Engineer: The binder covers a patch of helices, loops and strands on an antibiotic biosynthesis monooxygenase from Bacteroidota, where lysines and arginines mix with acidic and aromatic side chains.

Target: MTSIVRIVRMRFSEDTINEFEAVFAKYADKISSQPGCSSVELVKDANDPFVRTTISRWDDEASLNNYRKSQLFGEVWPVTKKLFSSAPEAVSYISQLK

Starting 89-residue minibinder: SRNFTEEEKQRKLRAIFLRLRRAALRVSPREIVRLYTREARRAGLSERDIFELSDLFVLKIVDFLEKKGASDRTVSRFKDAFESSFAPR

Here is the predicted structure of the unmutated complex.
Amino acid sequence: MTSIVRIVRMRFSEDTINEFEAVFAKYADKISSQPGCSSVELVKDANDPFVRTTISRWDDEASLNNYRKSQLFGEVWPVTKKLFSSAPEAVSYISQLK
Amino acid sequence: SRNFTEEEKQRKLRAIFLRLRRAALRVSPREIVRLYTREARRAGLSERDIFELSDLFVLKIVDFLEKKGASDRTVSRFKDAFESSFAPR
Repeated sequence: MTSIVRIVRMRFSEDTINEFEAVFAKYADKISSQPGCSSVELVKDANDPFVRTTISRWDDEASLNNYRKSQLFGEVWPVTKKLFSSAPEAVSYISQLK
Repeated sequence: SRNFTEEEKQRKLRAIFLRLRRAALRVSPREIVRLYTREARRAGLSERDIFELSDLFVLKIVDFLEKKGASDRTVSRFKDAFESSFAPR
């Protein structure tokens, strides 16, 4: 099995960033409780105050995909994407042993 | 463009899915995003409708692909392509 680090970089606006923070706060524990999820973290960009990135860790790609097909994701994603100021960027990395 | 009821939007979305599902077996996720967008415009859906319905469309596509034996990576690539292709204006 190969564990996954999922990074989603999202840009908001002055008008929407506080609403996103509230959305994340509402759902963070539920996402981190998904089968195969070991962590979910929200970070700020060091240079752009309107960028937020989630860093999440999953046992494998199947676990991440199961979340992304879940009812929970169907609640979180549509609300979140309405708040973007530009299209998001997302990437998965395979964790290495060191 | 017209205002459609939710039932009309769902019928249009299903028609687009049925038209494009086989292409998803042969062409890239990015091309399916383009084809979805084109077919949705041809069906009279607004840009807001296209944005909002894209989540449901990709779920139909990945469900079909999984039933055809697509790998987890292929499913991921389709979800990534749709989720990164639309933003509000």

Analyst: All structures and binding effects here are inferred by computation, not observed. Mutations are always in the binder, and each mutant is compared with the template, the best design so far.

Engineer: What about Glu52 to Trp in helix 3, with Ser84 to Thr in helix 4?

Analyst: A predicted gain, and both enter the template. Glu52 only grazes target Lys82, whereas Trp lies against Pro78, Lys81 and Lys82. Thr84, a methyl group larger than Ser, turns a marginal contact into packing with target Pro88, Glu89 and Ala90. Either could be responsible, despite binder Ser54 losing its hydrogen bond to target Lys81.

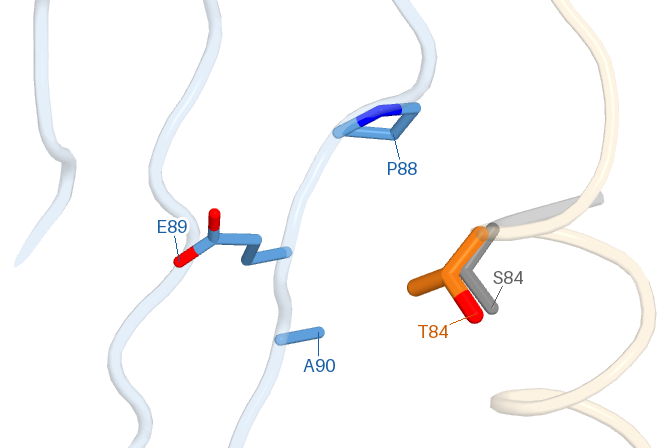
Ser84 to Thr, with the old side chain gray, the new one orange, and target Pro88, Glu89 and Ala90 blue. Here and below, any dashes link polar atoms that lie close in one sampled model; the description keeps to bonds found in a majority of the models.

Engineer: Arg73 to Thr and Ser76 to Thr in helix 4, plus Ala87 to Gln in the following loop?

Analyst: This mutant is a poorer predicted binder. Both threonines hydrogen-bond to target Glu61, but the old residues' packing there disappears, and position 76 switches a hydrogen bond from target Arg68 to Asn65. Gln87 adds one to the backbone of target Ala87. The new polar contacts may not repay what is lost.

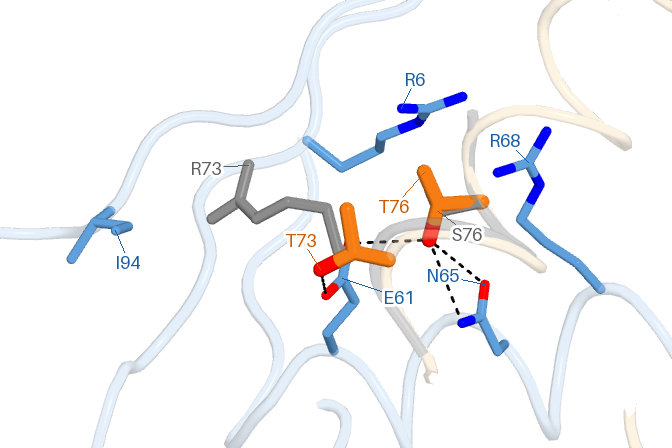
Ser76 to Thr and Arg73 to Thr beside target Glu61, Asn65 and Arg68.

Engineer: Gln10 to Met and Arg14 to Glu in helix 1, with Trp52 to Glu?

Analyst: The set is predicted to be advantageous and carries forward. Positions 10 and 14 make no steady target contact before or after. Restoring Glu52 gives up the tryptophan's packing, but binder Ser54 regains its bond to target Lys81, while binder Phe51 and Leu59 meet target Lys82 and Lys69, respectively. Trp52 seems dispensable, though no single mutation can take the credit.

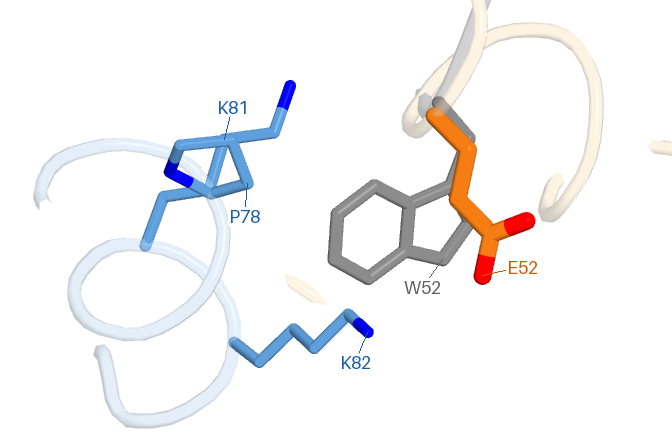
Trp52 to Glu beside target Pro78, Lys81 and Lys82.

Engineer: Phe51 to Asp in helix 3, and Val75 to Ile in helix 4?

Analyst: A large predicted loss. Asp51 keeps the backbone hydrogen bond to target Lys81 and adds a salt bridge, but loses the ring's packing against Lys81 and Lys82. Ile75 only brushes target Asn65, where Val sits snugly. Lysines have long nonpolar stems, and covering them may matter more here than pairing their charge.

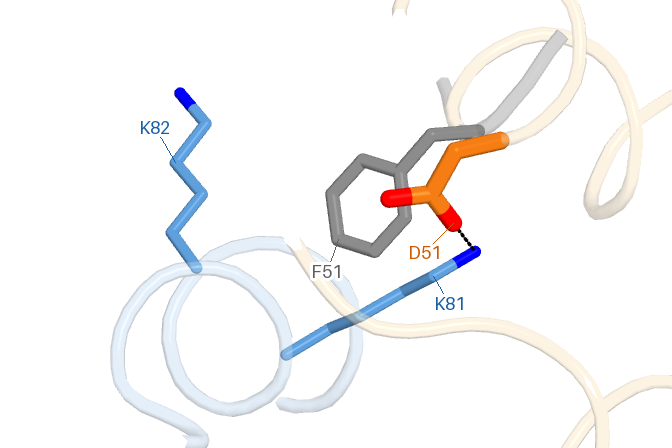
Phe51 to Asp beside target Lys81 and Lys82.

Engineer: Glu66 to Lys in helix 3, and Glu83 to Lys in helix 4?

Analyst: That is predicted to be severely damaging, with no reliable bound arrangement. In the template, Glu66 forms a salt bridge with target Lys69, and Glu83 with target Arg68. Reversing both charges probably replaces attraction with repulsion.

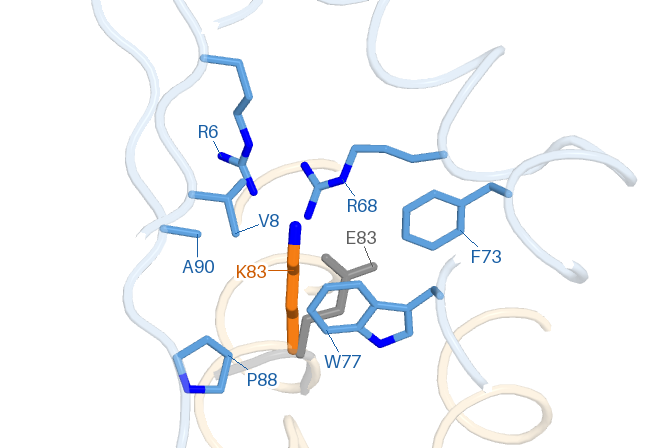
Glu83 to Lys, overlaid on the template's pose, near target Arg68, Phe73 and Trp77.

Engineer: And Glu83 to Lys with Lys79 to Gln, a helical turn away?

Analyst: Another large predicted loss, and the binder's placement is uncertain. The template's Lys79 rests against target Arg68 and hydrogen-bonds to its backbone. Lys83, common to both mutants, is the natural suspect, although it never appears alone.

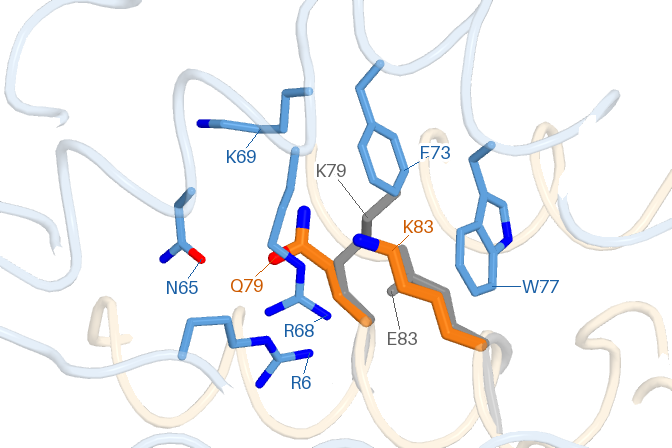
Glu83 to Lys and Lys79 to Gln, overlaid on the template's pose, near target Arg68 and Trp77.

Engineer: Phe51 to Glu, Arg73 to Lys and Thr84 to Ile?

Analyst: This is a far poorer predicted binder, without a dependable pose to interpret. It alters the ring covering target Lys81 and Lys82, the arginine paired with target Glu61, and the threonine against target Pro88 through Ala90. Losing Phe51 may again contribute.

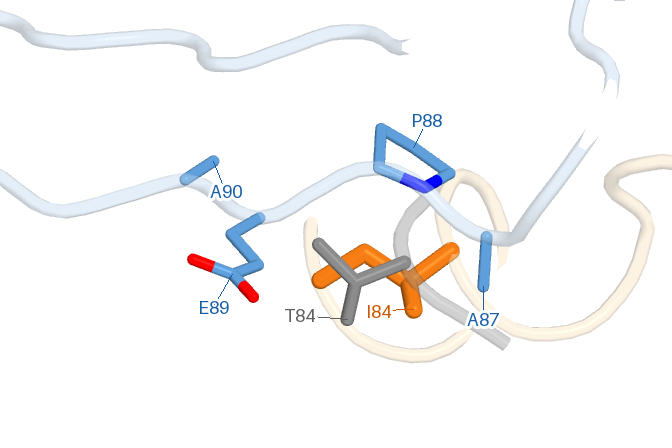
Thr84 to Ile beside target Pro88, Glu89 and Ala90.

Engineer: What does Lys79 to Phe do?

Analyst: It brings a predicted gain by itself and joins the template. The hydrogen bond to the backbone of target Arg68 goes, but packing spreads from Arg68 to Asn65 and Lys69. Binder Glu83 also gains a salt bridge with target Arg6 while leaving target Phe73. A broad, uncharged ring plausibly suits this basic helix better than another positive charge.

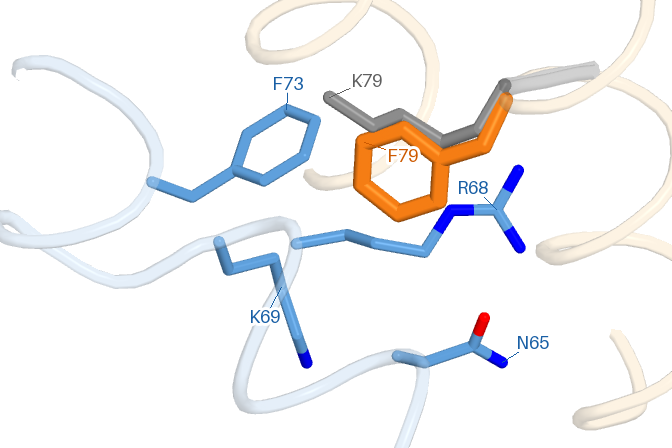
Lys79 to Phe beside target Asn65, Arg68 and Lys69.

Engineer: Asp72 to Glu, in helix 4?

Analyst: It is predicted to be tolerated, without gain, so the template stays. The longer acid keeps the contacts with target Glu61, Ala62 and Asn65. It adds a hydrogen bond to Asn65, perhaps worth little in competition with water.

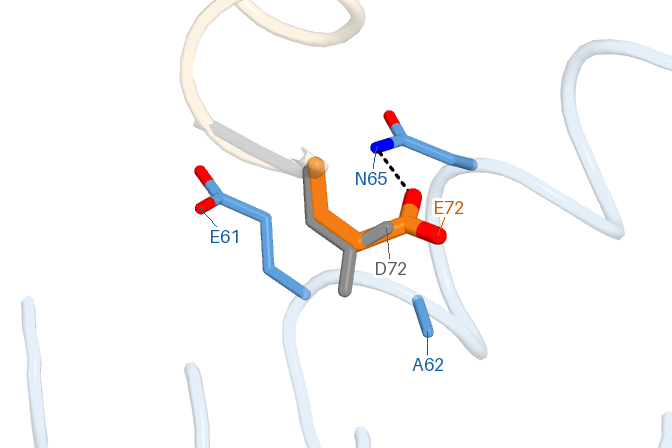
Asp72 to Glu beside target Glu61, Ala62 and Asn65.

Engineer: Thr5 to Ser in a loop, and Ile32 to Phe in helix 2?

Analyst: Predicted binding is essentially unchanged, and neither is kept. Neither position steadily touches the target, before or after. Elsewhere, binder Ser76 trades a hydrogen bond with target Asn65 for one with Arg68.

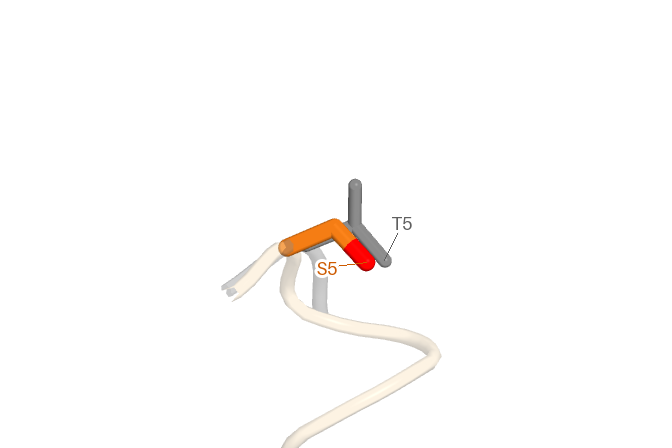
Thr5 to Ser, with no target residue near enough to draw.

Engineer: Asp55 to Trp in helix 3, with Phe79 to Asp?

Analyst: Together they give a large predicted loss. Trp55 reaches target Trp77 and Pro78 but abandons the salt bridge with Lys81. Asp79 pairs with target Arg68, yet no longer covers Asn65 and Lys69. Exchanging acid and aromatic between these sites apparently suits the surface badly.

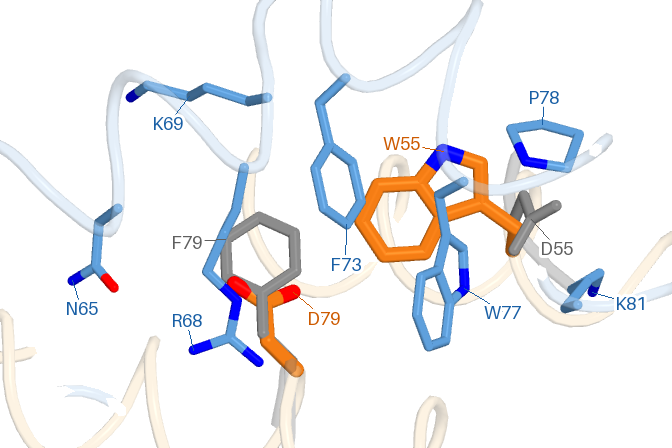
Asp55 to Trp and Phe79 to Asp beside target Arg68, Trp77, Pro78 and Lys81.

Engineer: Arg11 to Glu, in helix 1?

Analyst: The mutation is predicted to be neutral and is not retained. Neither side chain holds a target contact, which probably explains why this charge reversal matters so little.

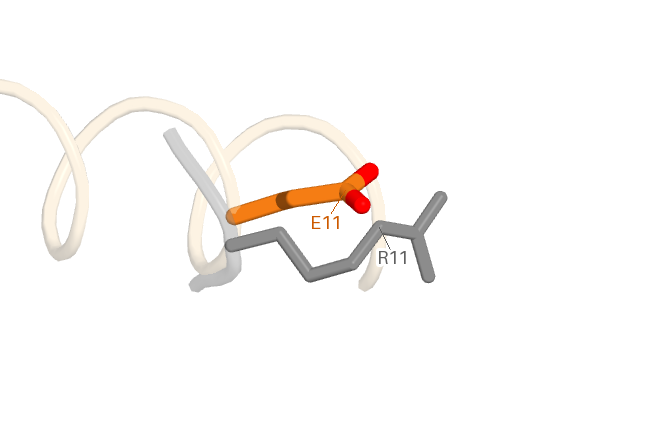
Arg11 to Glu, with no target residue in drawing range.

Engineer: Ser54 to Trp and Asp55 to Tyr in helix 3, with Ser85 to Ile in helix 4?

Analyst: They are predicted to be highly damaging. The hydrogen bond and salt bridge to target Lys81 vanish as Trp54 meets target Trp77 and Tyr55 bonds to the target backbone at Arg68 and Ser70. Position 85 stays marginal, and binder Thr84 loses its packing. The bulky rings may shift the binder out of register.

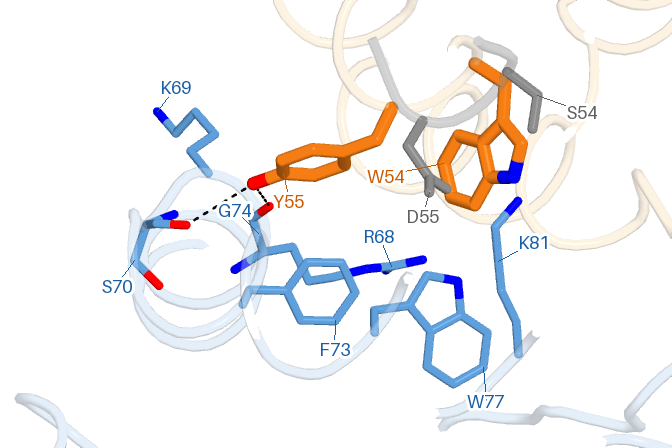
Asp55 to Tyr and Ser54 to Trp beside target Arg68, Ser70, Trp77 and Lys81.

Engineer: Leu59 to Tyr in helix 3, and Ser76 to Tyr?

Analyst: A predicted loss. Tyr59 exchanges contact with target Lys69 for a hydrogen bond to the backbone of Arg68. Tyr76 reaches further than Ser, to target Arg6, Leu64 and Ser92, but binder Glu66 and Thr84 lose some packing. The added reach seems to cost existing fit.

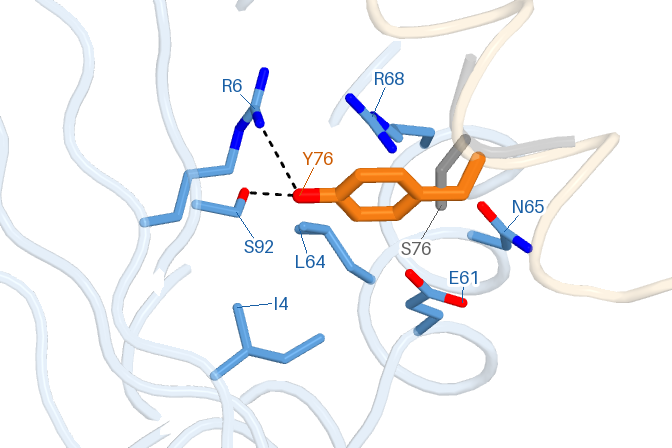
Ser76 to Tyr beside target Arg6, Glu61, Leu64 and Ser92.

Engineer: Leu59 to Val and Phe79 to Ile?

Analyst: The result is a poorer predicted binder. Val59 loses touch with target Lys69, and Ile79 retains only target Arg68 among the ring's partners. Both remain hydrophobic, suggesting that size and shape matter too.

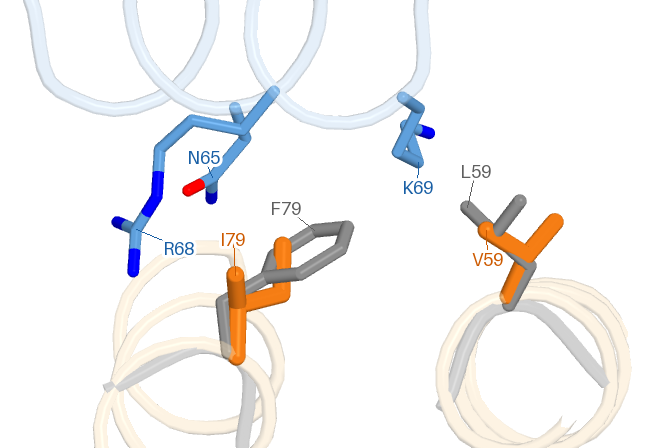
Phe79 to Ile and Leu59 to Val beside target Asn65, Arg68 and Lys69.

Engineer: Arg73 to Val and Glu83 to Pro?

Analyst: The predicted loss is large. Position 73 only skims target Glu61 either way, so suspicion falls on Pro83. It removes the salt bridges with target Arg6 and Arg68, loosens contact with Trp77, and may distort helix 4.

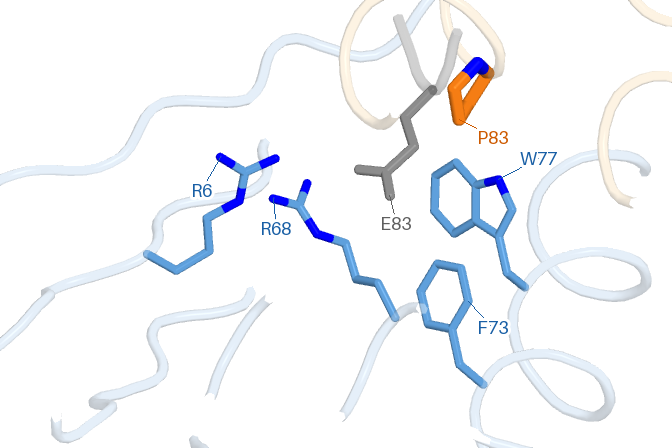
Glu83 to Pro beside target Arg6, Arg68 and Trp77.

Engineer: Phe79 to Glu, with its neighbour Asp80 to Tyr?

Analyst: This pair is predicted to be very damaging, leaving no trustworthy pose. It removes both the ring covering the target helix and the acid bridging target Arg6 and Arg68, and either loss could explain it.

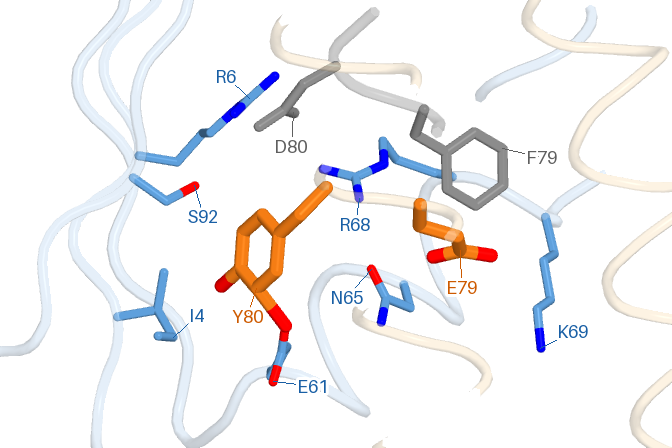
Phe79 to Glu and Asp80 to Tyr beside target Arg6, Asn65, Arg68 and Lys69.

Engineer: Which design is best overall?

Analyst: The template carrying Gln10 to Met, Arg14 to Glu, Lys79 to Phe and Ser84 to Thr. It is a far better predicted binder than the start, with a confidently modelled interface.

Its sequence: SRNFTEEEKMRKLEAIFLRLRRAALRVSPREIVRLYTREARRAGLSERDIFELSDLFVLKIVDFLEKKGASDRTVSRFFDAFETSFAPR

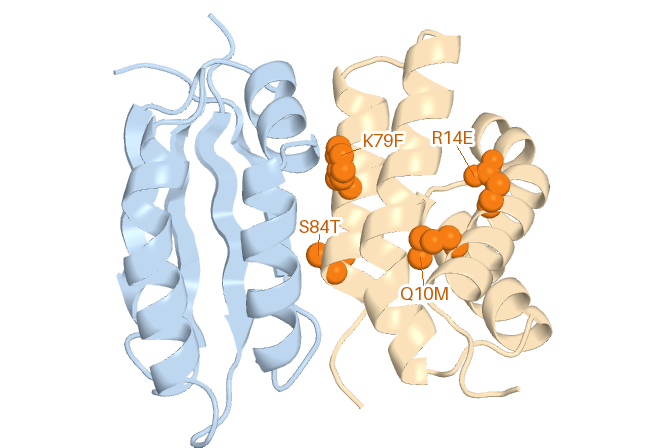
The final complex, with the target pale blue, the binder pale orange, and side chains that differ from the start as orange spheres.

Engineer: So what does this target want from a binder?

Analyst: The predictions favor acids facing its basic residues: binder Asp80 and Glu83 at target Arg6 and Arg68, Asp55 at target Lys81, and Glu66 at target Lys69. They also favor nonpolar cover, from binder Phe51 over target Lys81 and Lys82, Leu59 over target Lys69, and Phe79 across target Asn65, Arg68 and Lys69. Small hydroxyl side chains appear to suit binder positions 54, 76 and 84. Only Phe79's benefit is isolated; the rest is inferred from combined mutations. The predictions argue against lysine or proline at 83, acids at 51 or 79, smaller hydrophobics at 59 and 79, and bulky rings replacing the polar partners of target Lys81.